Substitutions in a minibinder against a YCII-related domain-containing protein

The target is a YCII-related domain-containing protein from Actinomycetes.

Target sequence: MSQYLILLYEDEGAYANAGQDVMNEVLQAHTTFGEKNASAVQGGNGLEPTGSATSIRSDGAGGFTVTDGPFAETKEALGGYYLVDAADLDEAIAIAKQVPARFGGVEVRPIMVFS

Starting binder sequence: SVDLEMLSPEGMRRLISLAYMGIAPPAFAEFLKIVSEYNKEKESGEPDEARIAELEEQLAALQEYILEQAQ

A model of the two together, with the target as the first chain:
Amino acid sequence: MSQYLILLYEDEGAYANAGQDVMNEVLQAHTTFGEKNASAVQGGNGLEPTGSATSIRSDGAGGFTVTDGPFAETKEALGGYYLVDAADLDEAIAIAKQVPARFGGVEVRPIMVFS
Amino acid sequence: SVDLEMLSPEGMRRLISLAYMGIAPPAFAEFLKIVSEYNKEKESGEPDEARIAELEEQLAALQEYILEQAQ
Repeated sequence: MSQYLILLYEDEGAYANAGQDVMNEVLQAHTTFGEKNASAVQGGNGLEPTGSATSIRSDGAGGFTVTDGPFAETKEALGGYYLVDAADLDEAIAIAKQVPARFGGVEVRPIMVFS
Repeated sequence: SVDLEMLSPEGMRRLISLAYMGIAPPAFAEFLKIVSEYNKEKESGEPDEARIAELEEQLAALQEYILEQAQ
């Protein structure tokens, strides 16, 4: 088994402006995903909006530049993640296709294996 | 009346976060089912107040259970 991150990227404006019925559907979809994939899913969390982010960069002289906001400003921003175990990338992609990302999509990123 | 903070925008974000974590998934499905019944009754031409009170009591109990599971 290898580990993969499934990174959810969604339009925050669309998400924030979604009505109650849409948000109920989003909640239900995440719940259904978790139930169907309980053995593969090892963790996950939703993230606060990018307005709460802090970005830190080395300045090349032993100091840091600290700025409010996300590292890169994008239309579809990172909003959550799942950590999954899968036999291979094909299985990880099959799991990722089940993840609800109504206002964007998902990225599957293999996690480095040591030993 | 029942305090249904989970129906606020912030409450929904918290529930979705718990769903990411895999906490109490069946309770979320039941909660949303009862929310649908509650909203339908509240918006009917002749709402049944006894039915509304029953649904509010069920929602409050599920809300308490779900929040307890997050600890």

None of these binders has been made or tested, so all structures and effects on binding are predictions.

Trial 1 changes the binder's Tyr20 to His. From helix 1, the tyrosine lies against the target's Leu8, His30 and two strand segments, Gly44 to Gly46 and Gly80 to Tyr82. Of the two designs, the starting one is the better predicted binder. The variant has no reliably modelled pose, but a smaller, more polar ring may suit this partly hydrophobic patch less well.

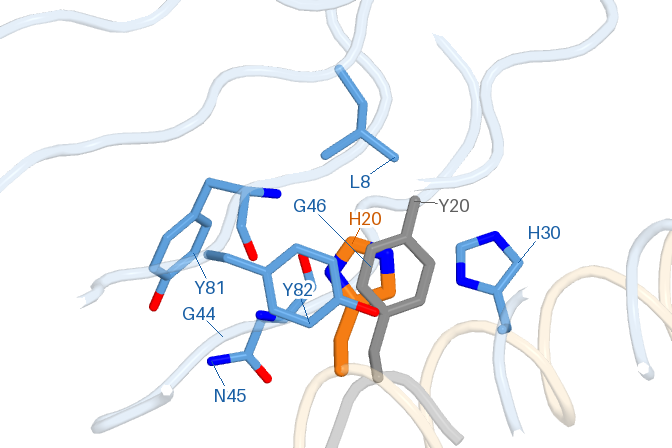
Tyr20 to His, with the old side chain gray, the new one orange, and target residues including Leu8, His30 and Tyr82 blue. Each close-up shows one of several predicted models, with close polar atoms joined by dashes; the description keeps to bonds found in a majority of the models.

Trial 2 changes Ala19 to Val in helix 1, where the alanine grazes the target's Leu27, His30, Thr31 and Tyr82. Predicted affinity after the substitution is reduced. No dependable complex emerges, possibly because a branched side chain lacks room here or favors the helix less.

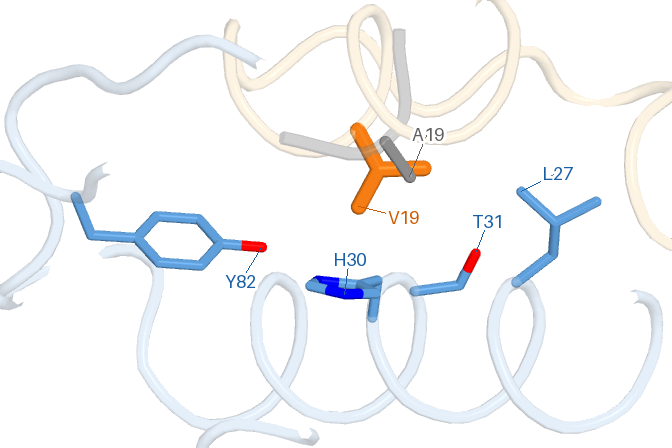
Ala19 to Val, beside the target's Leu27, His30, Thr31 and Tyr82.

Trial 3 changes Tyr20 to Asn, replacing the ring that rests on the target's Leu8, His30 and Tyr82. The substitution is predicted to weaken binding. The binder's placement is uncertain, but a short amide probably supplies little of the ring's nonpolar contact.

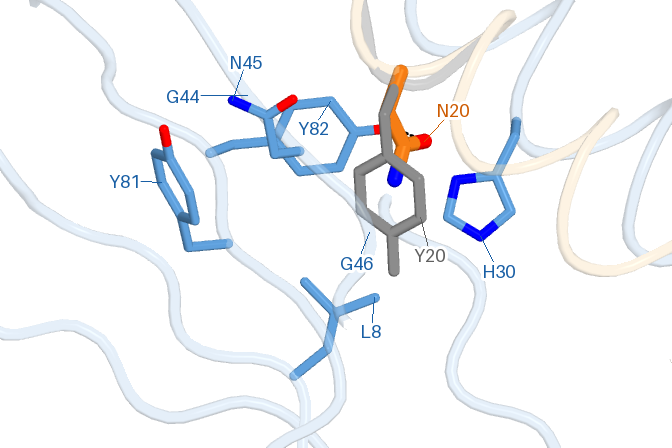
Tyr20 to Asn, near the target's Leu8, His30 and Tyr82.

Trial 4 changes Ser17 to His in helix 1, where the serine hydrogen-bonds to the target's Asn45. The variant's computed affinity decreases. There is no trustworthy pose to inspect, though the rigid ring may be unable to reproduce that bond.

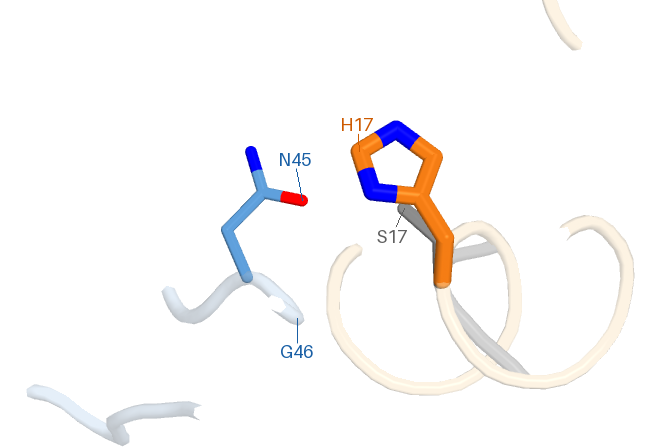
Ser17 to His, beside the target's Asn45 and Gly46.

Trial 5 changes Tyr20 to Met, again at the ring covering the target's strands and His30. In this binder, the substitution is predicted to benefit binding, and the variant becomes the current lead. Methionine keeps the target's Leu8, His30, Asn45, Gly80 and Tyr82 but leaves Gly44, Gly46 and Tyr81, while the binder's Phe31 gains contact with the target's Leu27. A flexible, nonpolar chain may fit more comfortably despite touching less.

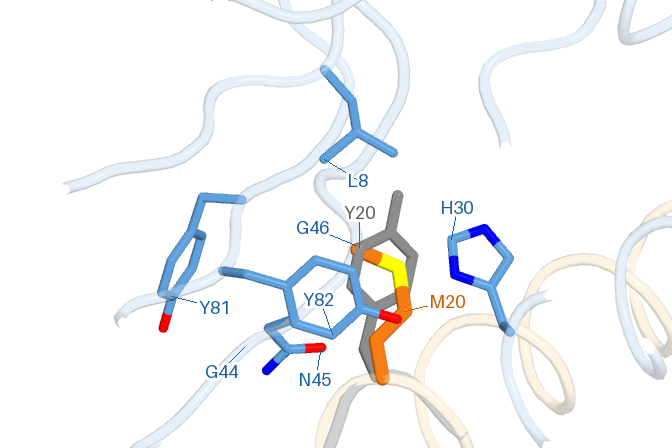
Tyr20 to Met, near the target's Leu8, His30, Asn45 and Tyr82.

Trial 6 changes Ser17 to Asn. In the current lead, the serine only brushes the target's Asn45 and Gly46. Modelled against the target, the variant shows essentially no change in affinity and is not kept. Asparagine hydrogen-bonds to Asn45 and the Gly46 backbone, and the binder's Met20 reaches Gly46. The binder's Met21 loses Asn45, however, which may offset these additions.

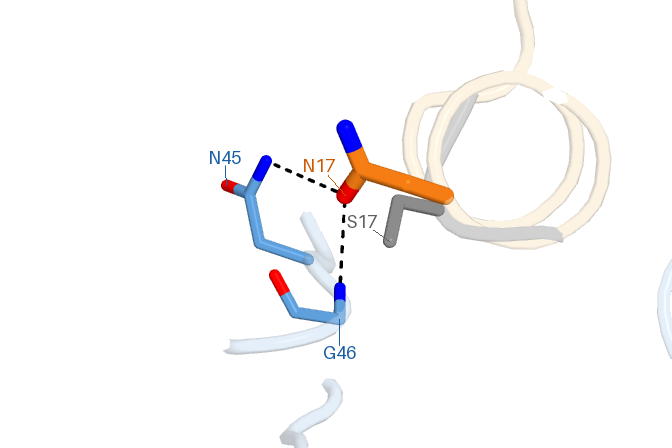
Ser17 to Asn, beside the target's Asn45 and Gly46.

Trial 7 changes Leu32 to Met in helix 2, where the leucine sits against the target's Asn24, Leu27 and Gln28. Neither design is clearly the better predicted binder, so the current lead stands. Methionine keeps those neighbors and adds the target's Thr31, while the binder's Phe31 loses Leu27, apparently an even trade.

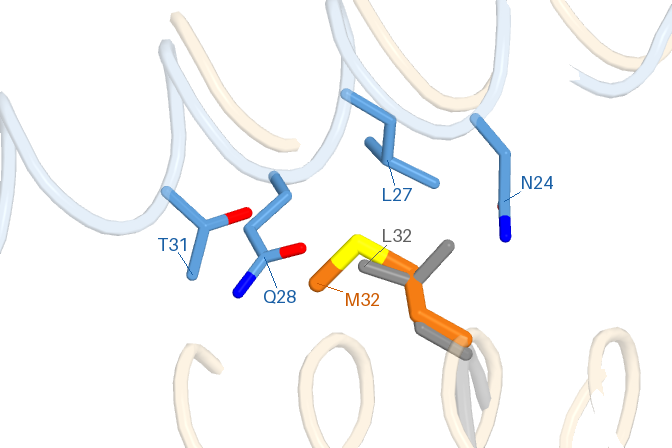
Leu32 to Met, facing the target's Asn24, Leu27, Gln28 and Thr31.

Trial 8 changes Met20 to Phe. The methionine contacts the target's Leu8, His30, Asn45, Gly80 and Tyr82. Predicted affinity afterward is sharply reduced. The variant cannot be placed reliably, and one inference is that a stiff ring cannot follow this surface as methionine does.

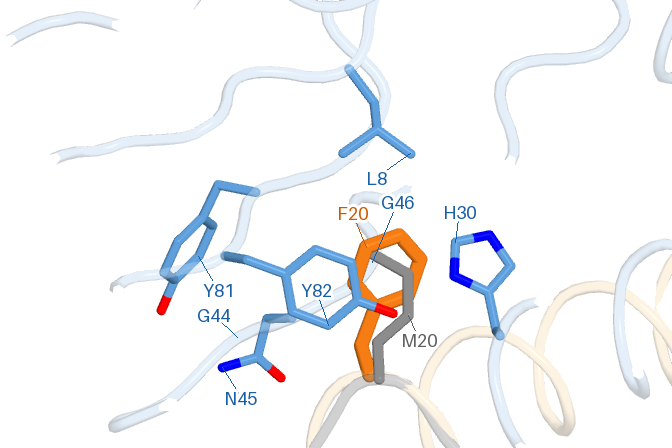
Met20 to Phe, near the target's Leu8, His30, Asn45 and Tyr82.

Trial 9 changes Leu32 to Ala, shortening the side chain that meets the target's Asn24, Leu27 and Gln28. The substitution is predicted to strengthen binding and joins Met20 in the current lead. Alanine still touches Gln28, and its backbone hydrogen-bonds to Asn24. That same target asparagine gains a contact from the binder's Val35 and a hydrogen bond from its Ser36. The binder's Leu7 also reaches the target's Gln20, although its Phe31 leaves the target's Leu27. The small side chain probably lets helix 2 settle closer to the target's helix.

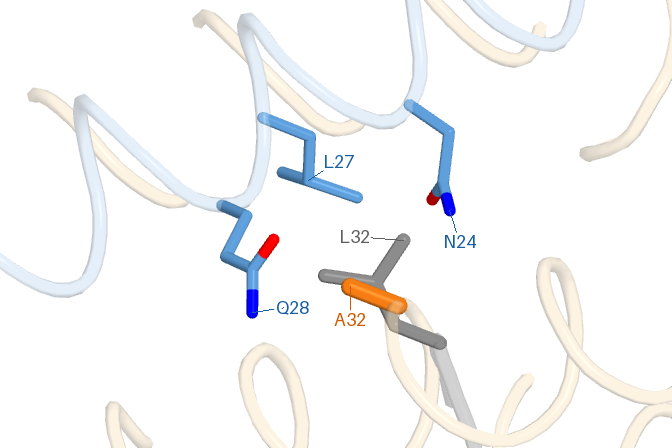
Leu32 to Ala, facing the target's Asn24, Leu27 and Gln28.

Trial 10 changes Met20 to Trp, at the patch formed by the target's Leu8, His30, Asn45, Gly80 and Tyr82. The variant's computed affinity falls steeply. Tryptophan adds the target's Gly44, Gly46 and Tyr81, with a hydrogen bond to the Tyr81 backbone, and the binder's Phe31 regains the target's Leu27. However, the binder's Met21 loses Asn45, and its Glu43 approaches the target's similarly charged Asp21. The bulky ring may shift the binder at a cost that the extra contacts cannot repay.

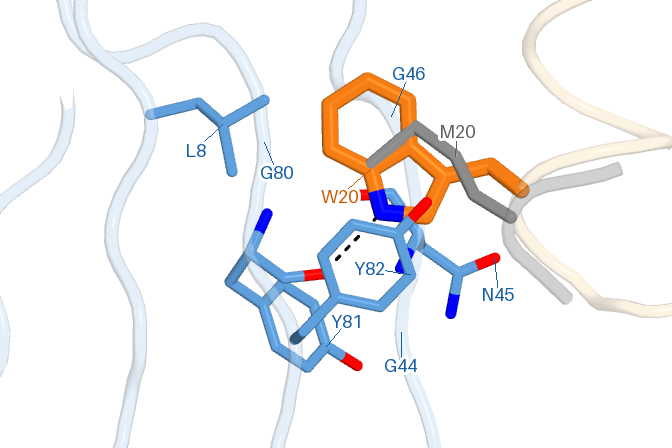
Met20 to Trp, near the target's Leu8, Asn45, Tyr81 and Tyr82.

Trial 11 changes Met20 to Gln, putting a polar chain of similar length where methionine meets the target's strands and His30. The substitution is predicted to be detrimental to binding. Glutamine retains the target's His30, Asn45 and Tyr82 and hydrogen-bonds to the Asn45 backbone, but loses Leu8 and Gly80. The binder's Ser17 gains hydrogen bonds, and its Arg13 meets the target's Tyr15. Nonpolar contact at position 20 seems to matter more than these additions.

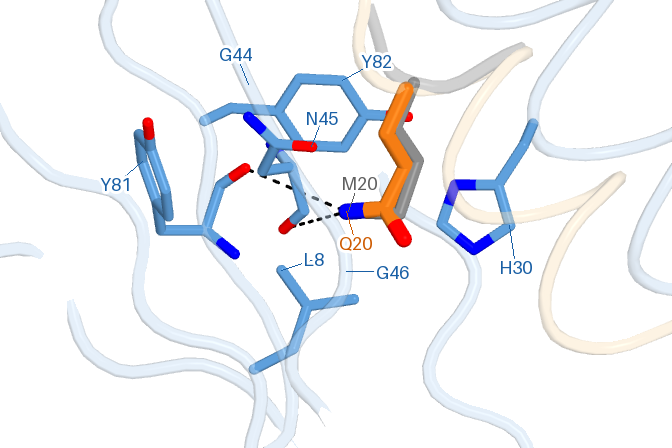
Met20 to Gln, near the target's Leu8, His30, Asn45 and Tyr82.

Trial 12 changes Ser17 to Gln, where the serine lightly touches the target's Asn45 and Gly46. The variant shows about the same predicted affinity, and serine stays. Glutamine hydrogen-bonds to Asn45, and the binder's Arg13 reaches the target's Tyr15. The new bond may only just repay the cost of displacing water and ordering a longer chain.

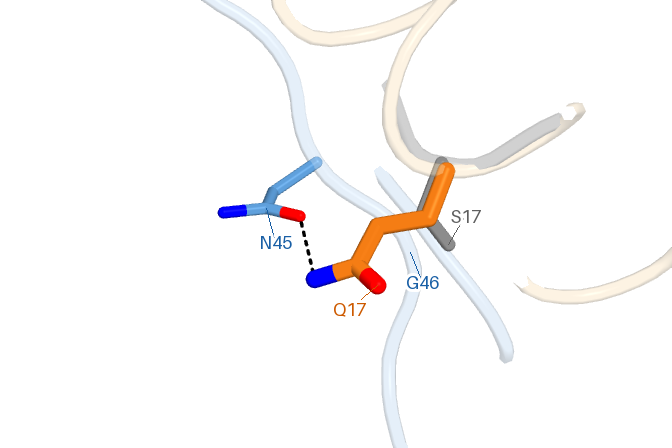
Ser17 to Gln, beside the target's Asn45 and Gly46.

Trial 13 changes Met20 to Ser, at the side chain spanning the target's Leu8, His30, Asn45, Gly80 and Tyr82. Of the two, the current lead is expected to bind better. Serine reaches only Tyr82, probably leaving the patch underfilled. The binder's Arg13 and Ser17 gain contacts, but its Met21 and Phe28 lose the target's Asn45 and Leu27, respectively, and its Glu43 nears the target's Asp21.

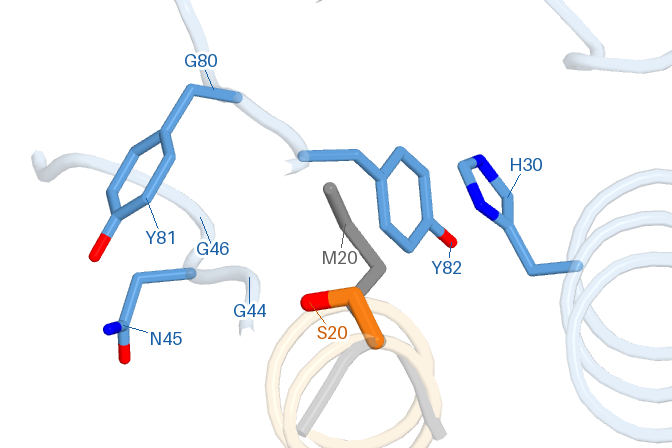
Met20 to Ser, near the target's His30, Asn45, Gly80 and Tyr82.

Trial 14 changes Val35 to Ala in helix 2, where the valine rests on the target's Asn24. Modelled affinity after the substitution is lower. Alanine hardly reaches Asn24, the binder's Ser36 loses its hydrogen bond there, and its Pro25 leaves the target's Glu35. Valine's bulk appears to support this part of the interface.

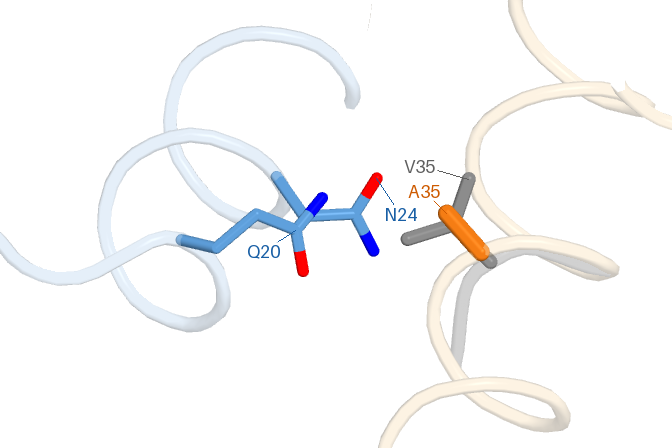
Val35 to Ala, facing the target's Gln20 and Asn24.

Trial 15 changes Phe28 to Ile in helix 2, where the ring lies against the target's Leu27 and Thr31. The substitution is predicted to strengthen binding greatly and joins Met20 and Ala32 in the current lead. Isoleucine keeps both neighbors. The binder's Ala32 now meets Leu27 and its Ser17 hydrogen-bonds to the target's Asn45, while its Leu7 and Pro25 draw away from the target's Gln20 and Glu35. These contacts alone do not explain so large a gain, though a more compact side chain may seat the helices better.

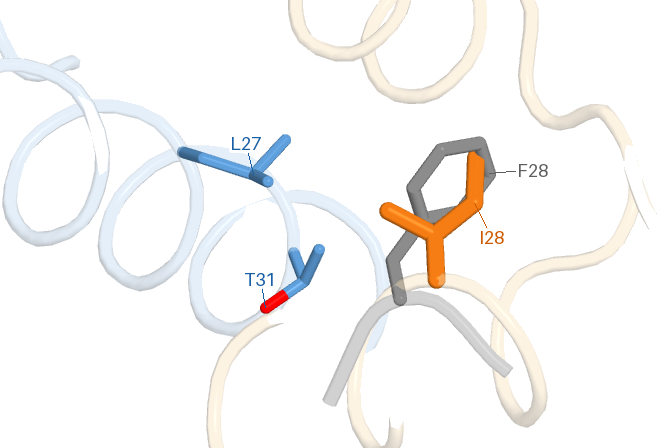
Phe28 to Ile, facing the target's Leu27 and Thr31.

Trial 16 changes Leu7 to Arg in a binder loop, where the leucine now just skims the target's Gln20. The variant's predicted affinity decreases. Arginine touches Gln20 just as lightly, so the contacts offer no explanation.

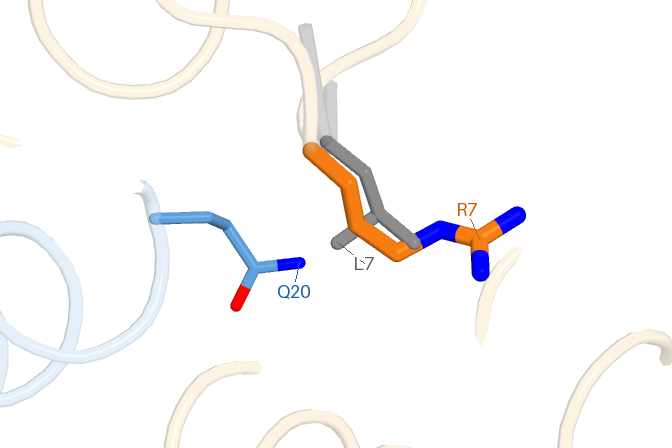
Leu7 to Arg, beside the target's Gln20.

Trial 17 changes Val35 to Asp, placing a charge where valine meets the target's Asn24. Applied to the current lead, the substitution is predicted to impair binding. Aspartate hydrogen-bonds to the target's Gln20 and Asn24, but the binder's Asn39 and Ser36 lose their respective bonds to those residues. Although the binder's Ser17 gains a bond to the target's Gly46 backbone, the variant seems mainly to swap polar partners while giving up nonpolar contact.

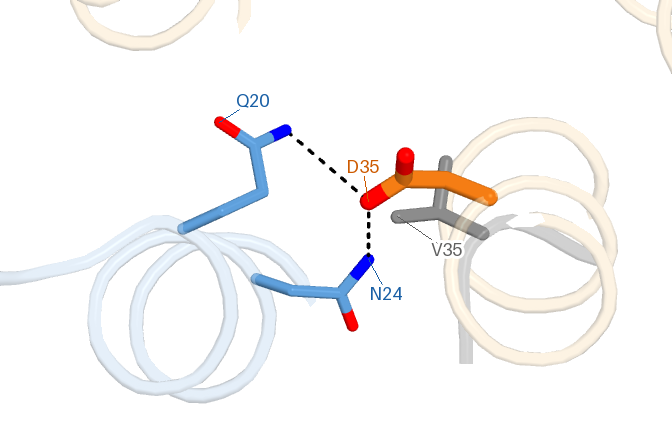
Val35 to Asp, facing the target's Gln20 and Asn24.

Trial 18 changes Ile16 to Val in helix 1, where the isoleucine contacts the target's Val26, Leu27 and His30. The variant shows no appreciable change in computed affinity, and isoleucine stays. Valine holds Leu27 and His30 but loses Val26, suggesting that this contact contributes little.

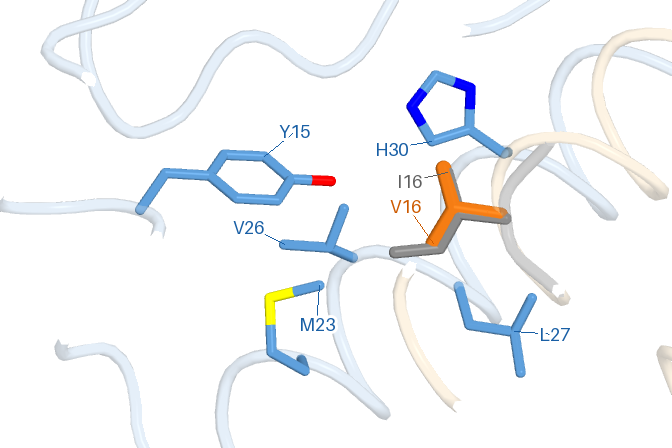
Ile16 to Val, near the target's Val26, Leu27 and His30.

The best design in the series combines Tyr20 to Met, Phe28 to Ile and Leu32 to Ala. Its interface is modelled with confidence, and it is predicted to bind far better than the starting design.

Final binder sequence: SVDLEMLSPEGMRRLISLAMMGIAPPAIAEFAKIVSEYNKEKESGEPDEARIAELEEQLAALQEYILEQAQ

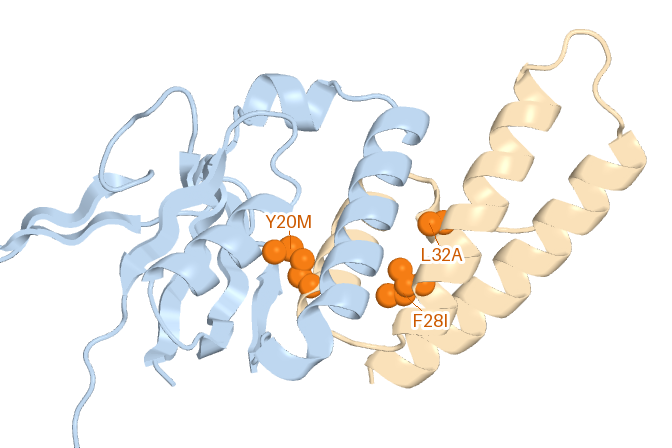
The final complex, with the target pale blue, the binder pale orange, and the binder's Met20, Ile28 and Ala32 side chains as orange spheres.

The predictions favor a flexible, nonpolar side chain at binder position 20, against the target's Leu8, His30, Asn45, Gly80 and Tyr82. Methionine does best among those tried. Polar replacements fall short, as does tyrosine, and phenylalanine and tryptophan fare especially poorly.

Along the target's helix, they favor compact hydrophobic residues on the binder: isoleucine at 28, alanine at 32 and isoleucine or valine at 16, which surround the target's Leu27 together with the binder's Met12 and Leu15. Alanine is preferred to valine at 19. At 35, valine is preferred to alanine or aspartate, with the binder's Ser36 and Asn39 nearby hydrogen-bonding to the target's Asn24 and Gln20.

The binder's Arg13 retains a salt bridge to the target's Glu48, though no trial tests its worth. Binder position 17 accepts serine, asparagine or glutamine, while histidine there and arginine at 7 are best avoided. Overall, the predictions appear to reward side chains that fit their site more than they reward added contacts or hydrogen bonds.